Researcher: The target is a bacterial protein containing a DNA ligase D 3'-phosphoesterase domain, and the binder is a 64-residue minibinder.

Target sequence: MALEEYRRKRDFTKTPEPAGDTGASARDVPARFFCVQKHLATALHYDFRIEHEGVLLSWAVPKGPSLDPATKRLAMHVEDHPLEYGEFEGVIPEGYGAGVVMLWDVGTWEPETDDVDAALKKGDLKMKLNGYKLKGSWVLVRTRGWGERKAAKDDGRSWLLIKHKDEWAGQVDITEFAPKSVKSGGSFREILAQDAPDVWLSNRGNTGDASLETLAEVLRKLDTIEPLPGDKTRAAAKGTARKKR

Starting binder: MEEFLGEKQWKDYAEKLLKKKGKTLEEMTLEDVKELKEFLLEEGVSEQNADIAADYFEWKINHR

Backbone model:
Amino acid sequence: MALEEYRRKRDFTKTPEPAGDTGASARDVPARFFCVQKHLATALHYDFRIEHEGVLLSWAVPKGPSLDPATKRLAMHVEDHPLEYGEFEGVIPEGYGAGVVMLWDVGTWEPETDDVDAALKKGDLKMKLNGYKLKGSWVLVRTRGWGERKAAKDDGRSWLLIKHKDEWAGQVDITEFAPKSVKSGGSFREILAQDAPDVWLSNRGNTGDASLETLAEVLRKLDTIEPLPGDKTRAAAKGTARKKR
Amino acid sequence: MEEFLGEKQWKDYAEKLLKKKGKTLEEMTLEDVKELKEFLLEEGVSEQNADIAADYFEWKINHR
């Protein structure tokens, strides 16, 4: 999953920002950086990203990370991202990934292996996280079918994100307990309400009107995810439903 | 006991369900994913594994 795949999916010909392989912002993202971006687009998901060899290795985690070692969360391996994207919070107005991006967690990671590339190839990457929200030992494991054959129809992109037992494990749903940005402190609504929210241009589109339709769809989804004060108690009902598990 | 983890088993169950409806995996809808989750539970798949399989297909559908 090379940075070239990211560039292919995102047309930078319209944006003045570098494609992420220049030295223009080299001091901004440290080695062993990790982040989790909460992304409201076609659907809500979390992007788990770790810096390795100058790029962000990336997995989409539809339900977000869990602190419970008994819980396994699907993590779809996606294309590498440029380092500068790991500090982004704001709006993607059009194209691939259009929607609202929140920096939900940031910090550093350390591999619990001597050879990260070998671990990635094997599909078993043990790591330690030191974020504001995510801490301690975690693993990314690639899924495998029972009775493994050479999987002609298995593209190898489905992984699991799993918390290991330690003092940072627990039963609290960290995505509901700490739902807001570590950068702005804001919700999606508060990010959108900023005077000049940051914008990431990924594709030149023929999308003037399409951008407005995408935004309207995001706003409709916000009513479910971040109900306005005075709405009926549907958000509270969803919060209490997890106790039955 | 968890019997499976992986795309092959998820796809095998999904194809079994969709064959009854005359559909392929490429034609699968979000409503079919809800039905697949119920089907998996009836087949003895744990709730967690059924949820993971449903998340997988929902992701694929939303990123076609």

Where does it sit?

Modeller: Binder helix 3 lies across the target's strand residues His45, Ala60, Leu74, Met76 and Leu160, while helix 1 meets the region around the target's Asp154, Asp155 and Ser158. All the structures and binding changes here are computed predictions, not experimental observations.

Researcher: Taking the starting design as the current lead, is the D51N variant a stronger binder?

Modeller: No, it is predicted to be far weaker. Binder Asp51 in helix 3 only grazes the target's Lys63, yet with asparagine no reliable pose emerges. Losing a negative charge near that lysine may be the cost.

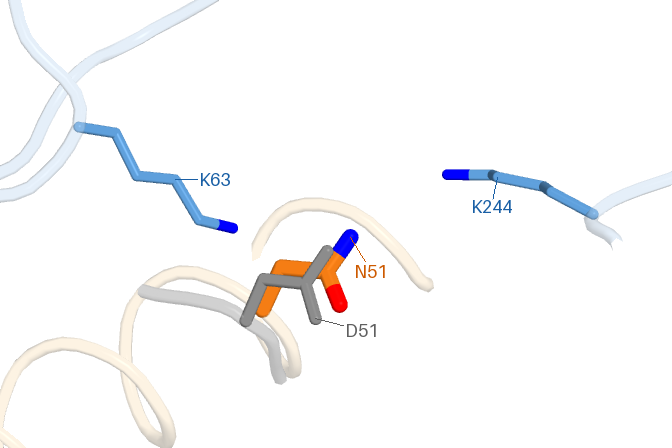
D51N near target Lys63 and Lys244, with the old side chain gray, the new one orange and target residues blue. Dashes in these pictures mark polar contacts in a single prediction; the discussion ignores those that don't recur across predictions.

Researcher: Does E47R improve complementarity with the target?

Modeller: No, predicted binding worsens. Binder Glu47 in helix 3 has no lasting target contact. Arginine hydrogen-bonds to the backbone of target Lys183, but in a different pose, so the bond is not simply added to the existing interface.

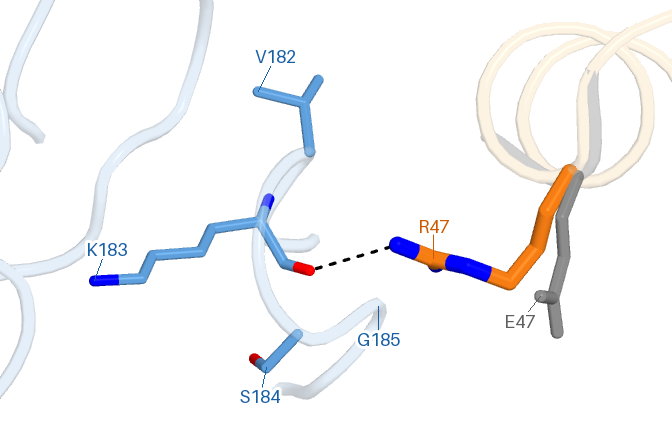
E47R with target Val182, Lys183, Ser184 and Gly185, the old binder overlaid on the new pose.

Researcher: How does Q48L compare with the current lead?

Modeller: It probably underperforms it by a wide margin. Binder Gln48 in helix 3 hydrogen-bonds to the target backbone at Ala70 and Lys72 and rests against Thr71 and Lys72. Leucine cannot form those bonds and only brushes the loop. Binder Ile52 also loses contact with target Lys72 and Leu74, suggesting that the amide helps seat the helix.

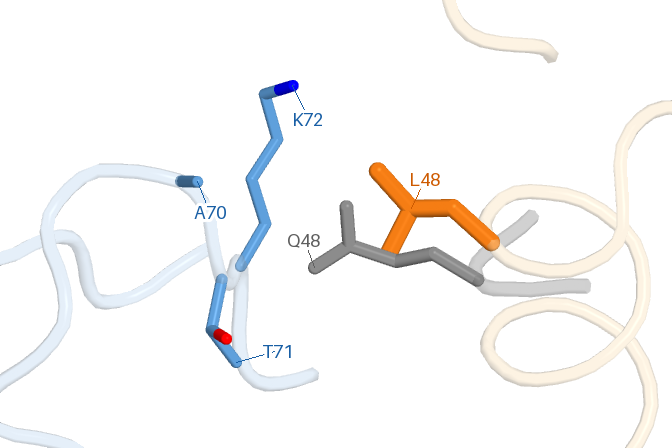
Q48L beside target Ala70, Thr71 and Lys72.

Researcher: What is the verdict on E2M: tighter, looser or the same?

Modeller: Much looser, in the prediction. Binder Glu2, in the N-terminal loop, makes no consistent contact with the target, yet the methionine variant has no dependable pose. The contacts don't explain this.

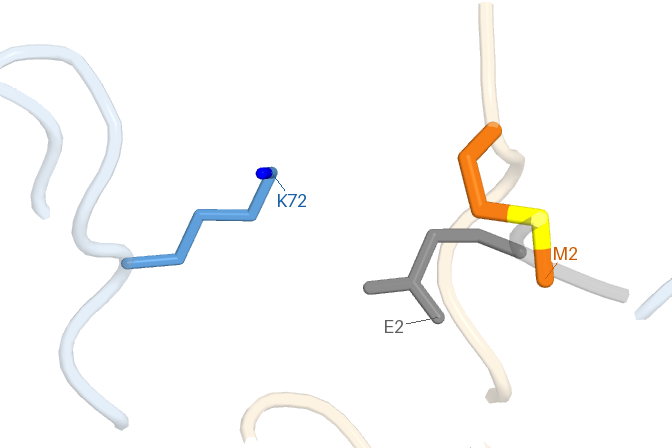
E2M with target Lys72.

Researcher: Does E47K/D55T weaken or strengthen the association?

Modeller: It is predicted to weaken it greatly, leaving the binder's placement uncertain. Binder Asp55 in helix 3 forms a salt bridge with target Lys63 and lies against Leu74. Threonine cannot keep that charge pairing, but binder position 47 turns positive too, so neither mutation can be singled out.

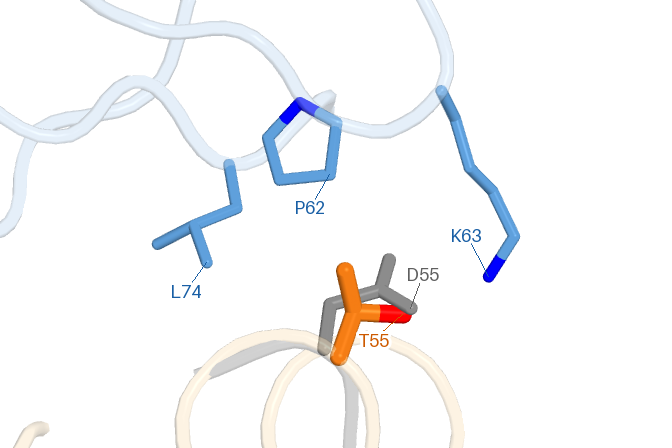
D55T with target Pro62, Lys63 and Leu74, the variant overlaid on the earlier pose.

Researcher: Is the E7K variant a stronger binder?

Modeller: No, it is expected to be much weaker. Binder Glu7 in helix 1 sits near the like charges of target Asp154 and Asp155, but hydrogen-bonds to Ser158. Lysine gains a salt bridge with Asp155, yet the pose shifts, and both that hydrogen bond and binder Trp10's contact with Ser158 disappear. The polar anchor seems worth more than matching charges.

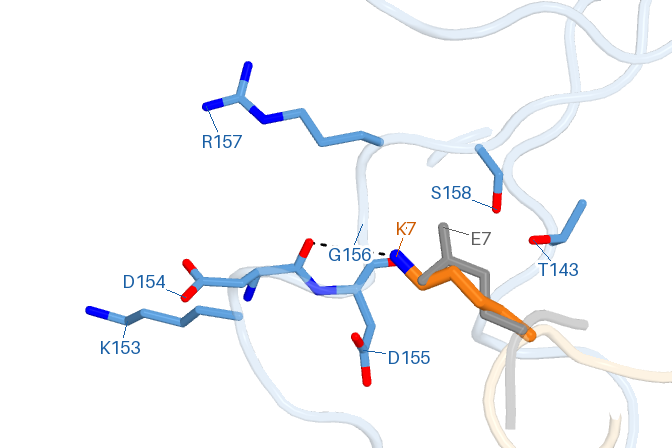
E7K among target Asp154, Asp155, Arg157 and Ser158.

Researcher: Does E7M improve the fit?

Modeller: No, computed binding worsens sharply, with no trustworthy pose. Methionine removes the charge repulsion but cannot replace the carboxylate's hydrogen bond to target Ser158, which again suggests that the acid is useful here.

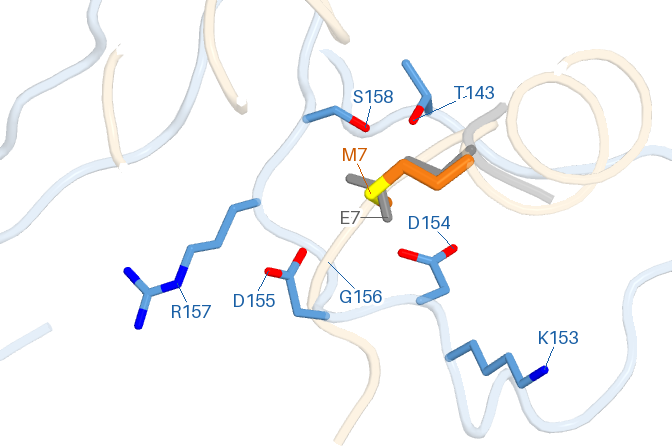
E7M with target Asp154, Asp155 and Ser158, the variant overlaid on the earlier pose.

Researcher: How does E47Y/Q48Y measure up to the current lead?

Modeller: It probably falls far short, and its pose is unresolved. Two bulky rings enter helix 3, one replacing the amide that grips the target backbone at Ala70 and Lys72. That loss may matter, as with Q48L, though either tyrosine could contribute.

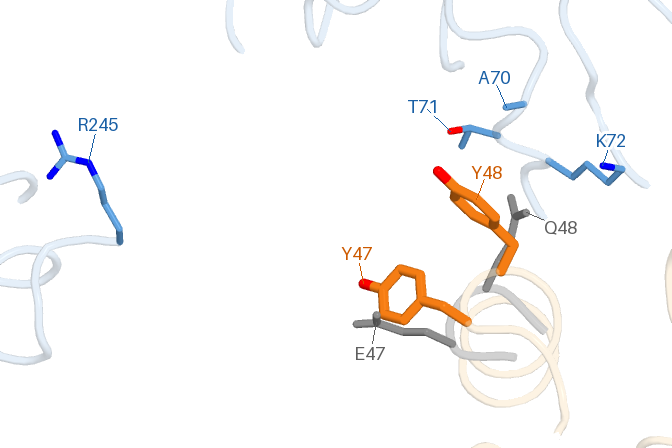
E47Y/Q48Y near target Ala70, Thr71, Lys72 and Arg245.

Researcher: Is G6D/I52E tighter, looser or the same?

Modeller: Far looser, as modelled, with no settled pose. Binder Gly6, in the loop before helix 1, skims target Arg144 and Gly145, while binder Ile52 nestles against Lys72, Leu74 and Leu160. Aspartate may restrict the loop, and glutamate puts charge against leucines, but their effects can't be separated.

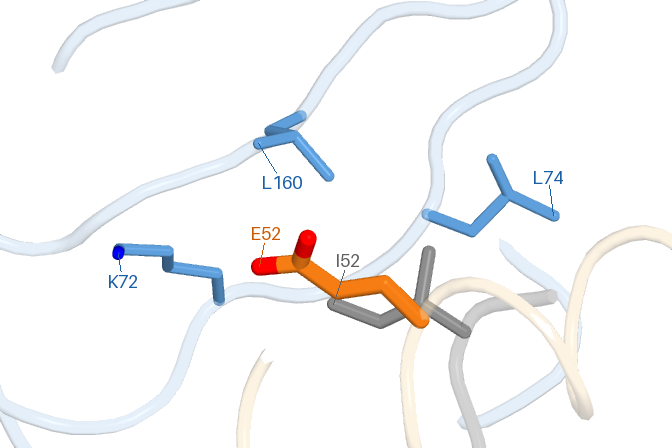
I52E facing target Lys72, Leu74 and Leu160.

Researcher: Does I52D alone weaken or strengthen the association?

Modeller: It weakens it severely in the prediction, again without a credible pose. A short, charged side chain presumably cannot cover target Leu74 and Leu160 as isoleucine does, and is costly to remove from water.

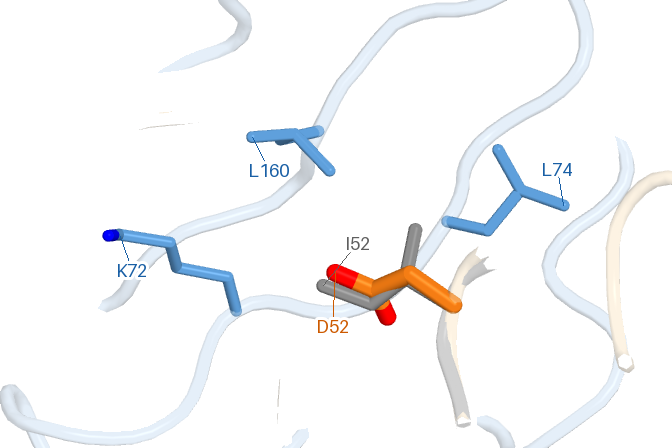
I52D with target Lys72, Leu74 and Leu160, the variant overlaid on the earlier pose.

Researcher: Is the N62Y variant a stronger binder?

Modeller: Yes, it is predicted to be much stronger, and becomes the current lead. Binder Asn62, near the end of helix 3, contacts target Thr42. Tyrosine keeps that contact and reaches Ala43, so its broad ring probably covers more of this loop.

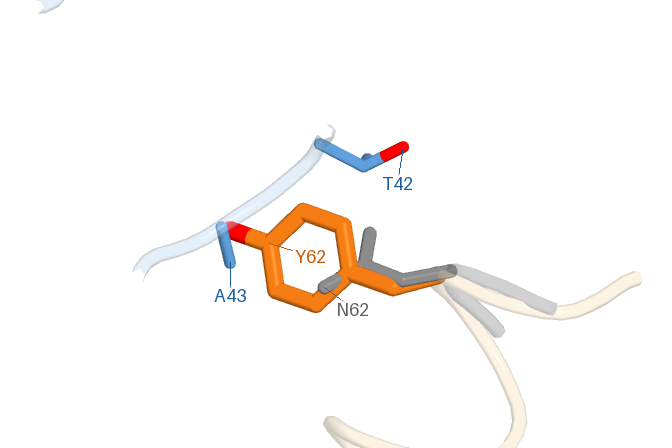
N62Y against target Thr42 and Ala43.

Researcher: Building on N62Y, does K11M improve complementarity?

Modeller: No, modelled binding worsens. In the current lead, binder Lys11 in helix 1 forms a salt bridge with target Asp155. Methionine is similar in length but uncharged and finds no regular partner, so the charge seems to be what counts.

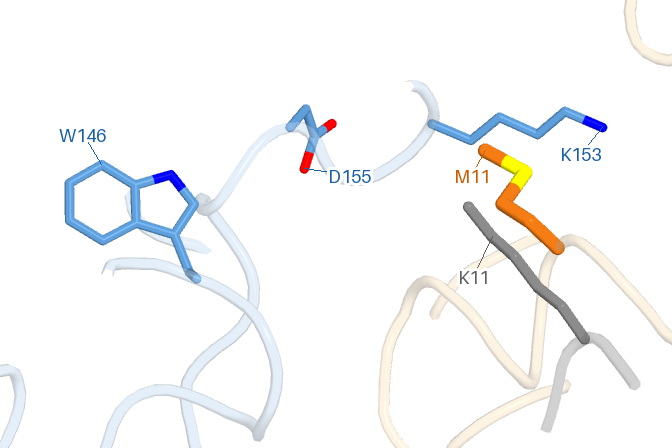
K11M near target Trp146, Lys153 and Asp155.

Researcher: How does K8L/Y56Q fare against the current lead?

Modeller: It probably does far worse. Binder Lys8 in helix 1 has no stable contact, and leucine only grazes target Gly145, Trp146 and Gly147. In helix 3, binder Tyr56 rests on target Met76, whereas glutamine meets Leu74. The pose shifts and binder Glu7 loses its bond to target Ser158. Losing the ring may contribute, but neither mutation is isolated.

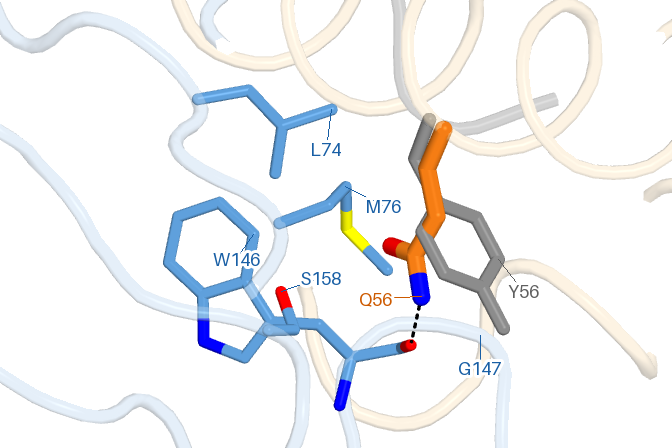
Y56Q with target Leu74, Met76, Trp146, Gly147 and Ser158.

Researcher: Your verdict on K60Y: tighter, looser or the same?

Modeller: Predicted to be looser. Binder Lys60 in helix 3 pairs with target Asp154, while tyrosine finds no lasting contact. In the shifted pose, binder Glu7 trades target Ser158 for a salt bridge with Arg157. The lysine may help hold the binder against the acidic loop.

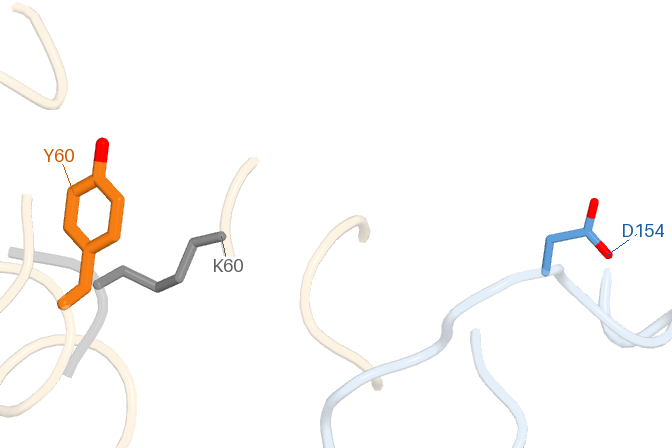
K60Y beside target Asp154.

Researcher: Does L5F/Y56V weaken or strengthen the association?

Modeller: It is expected to weaken it greatly. At binder loop position 5, leucine and phenylalanine both just brush target Thr143. Val56 contacts target Leu74 instead of Met76, the pose moves, and binder Ile52 loses Leu74. Both smaller replacements for Tyr56 give up Met76, though each comes with a second mutation.

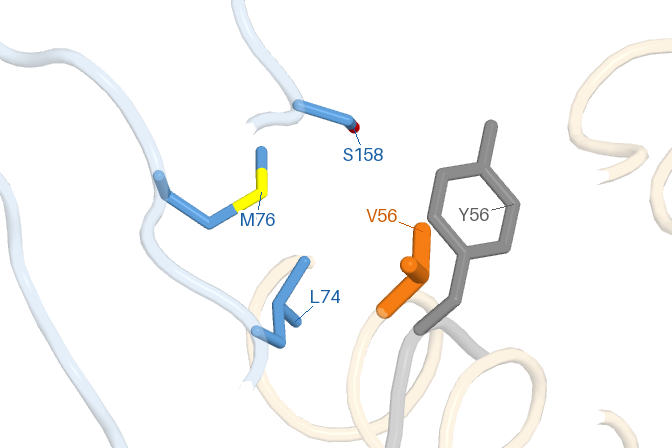
Y56V with target Leu74, Met76 and Ser158.

Researcher: Is the L5M variant a stronger binder?

Modeller: No, it is predicted to bind about as well, so leucine stays. Methionine lightly touches target Gly145 as well as Thr143. Contacts appear elsewhere, including binder His63 with target Tyr96, but bring no clear benefit.

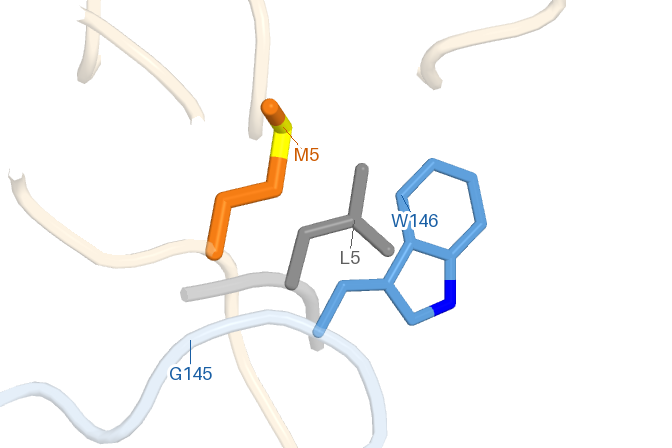
L5M near target Gly145 and Trp146.

Researcher: Does K8S/Q9N improve complementarity?

Modeller: Yes, predicted binding improves, making this the current lead, with N62Y retained. Neither original helix 1 residue engages the target steadily. Binder Ser8 hydrogen-bonds to the backbone of target Trp146, and its own backbone bonds to Trp146 and Asp154. Binder Asn9 settles against target Gly145 and Trp146, and binder Glu7 gains a bond to the target's Asp155 backbone. Shorter polar side chains may let the loop come closer, though the credit belongs to the pair.

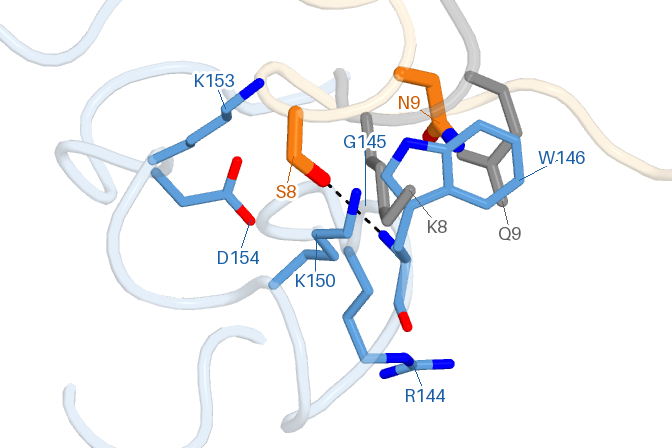
K8S/Q9N with target Gly145, Trp146, Lys150, Lys153 and Asp154.

Researcher: How does E7D compare with this current lead?

Modeller: It probably matches it, and is not carried forward. Binder Glu7 bonds to the target backbone at Asp155, Arg157 and Ser158, and to the Ser158 side chain. The shorter aspartate keeps the Asp155 bond and adds one from its own backbone to Asp154, but loses Arg157 and Ser158. Neighbouring bonds rearrange, apparently compensating, so either acid seems acceptable here.

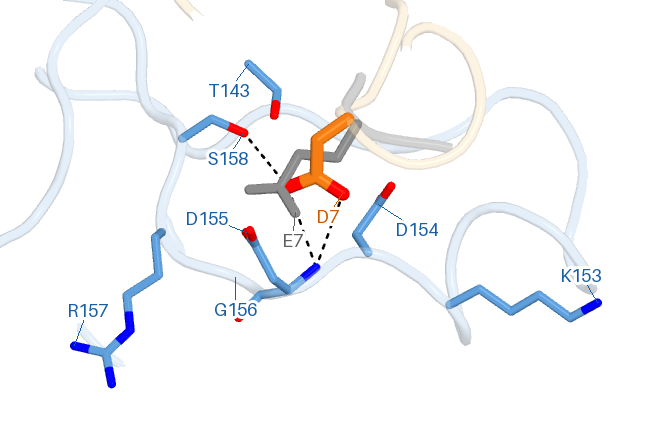
E7D among target Asp154, Asp155, Arg157 and Ser158.

Researcher: Which design is best overall?

Modeller: K8S/Q9N/N62Y, which has a confidently modelled interface and is predicted to bind far better than the starting design.

Final binder: MEEFLGESNWKDYAEKLLKKKGKTLEEMTLEDVKELKEFLLEEGVSEQNADIAADYFEWKIYHR

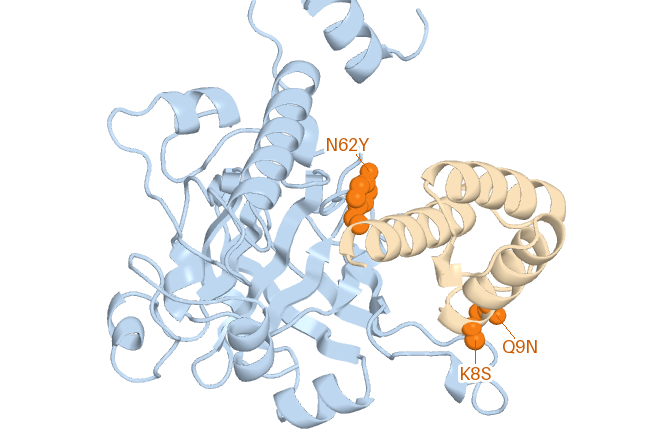
The final complex, with the target pale blue, the binder pale orange and the side chains that differ from the start as orange spheres.

Researcher: What does this target want from a binder?

Modeller: Along binder helix 3, the predictions favor a nonpolar centre: Ile52 against target Leu74 and Leu160, Tyr56 against Met76, and Trp59, never mutated here, against His45, Ala60, Met76 and Val78. Binder Tyr62 extends this onto target Thr42 and Ala43. Around it, they favor the binder's Gln48 amide for the target's Ala70 and Lys72 backbone, binder Asp51 and Asp55 near target Lys63, and binder Lys60 facing the target's acidic loop.

In binder helix 1, they favor an acid at 7 for hydrogen bonding, the small polar pair Ser8 and Asn9 beside target Trp146, and lysine at 11. Binder Asp12 and Glu15 also form salt bridges with target Lys153 in the final design.

They argue against an acid at binder position 52, replacing the polar side chains at 2, 7, 11, 48 or 60 with hydrophobic ones, a positive charge at 7 or 47, and, more tentatively, shrinking Tyr56. A new salt bridge or hydrogen bond does not appear to pay when it comes with a displaced binder.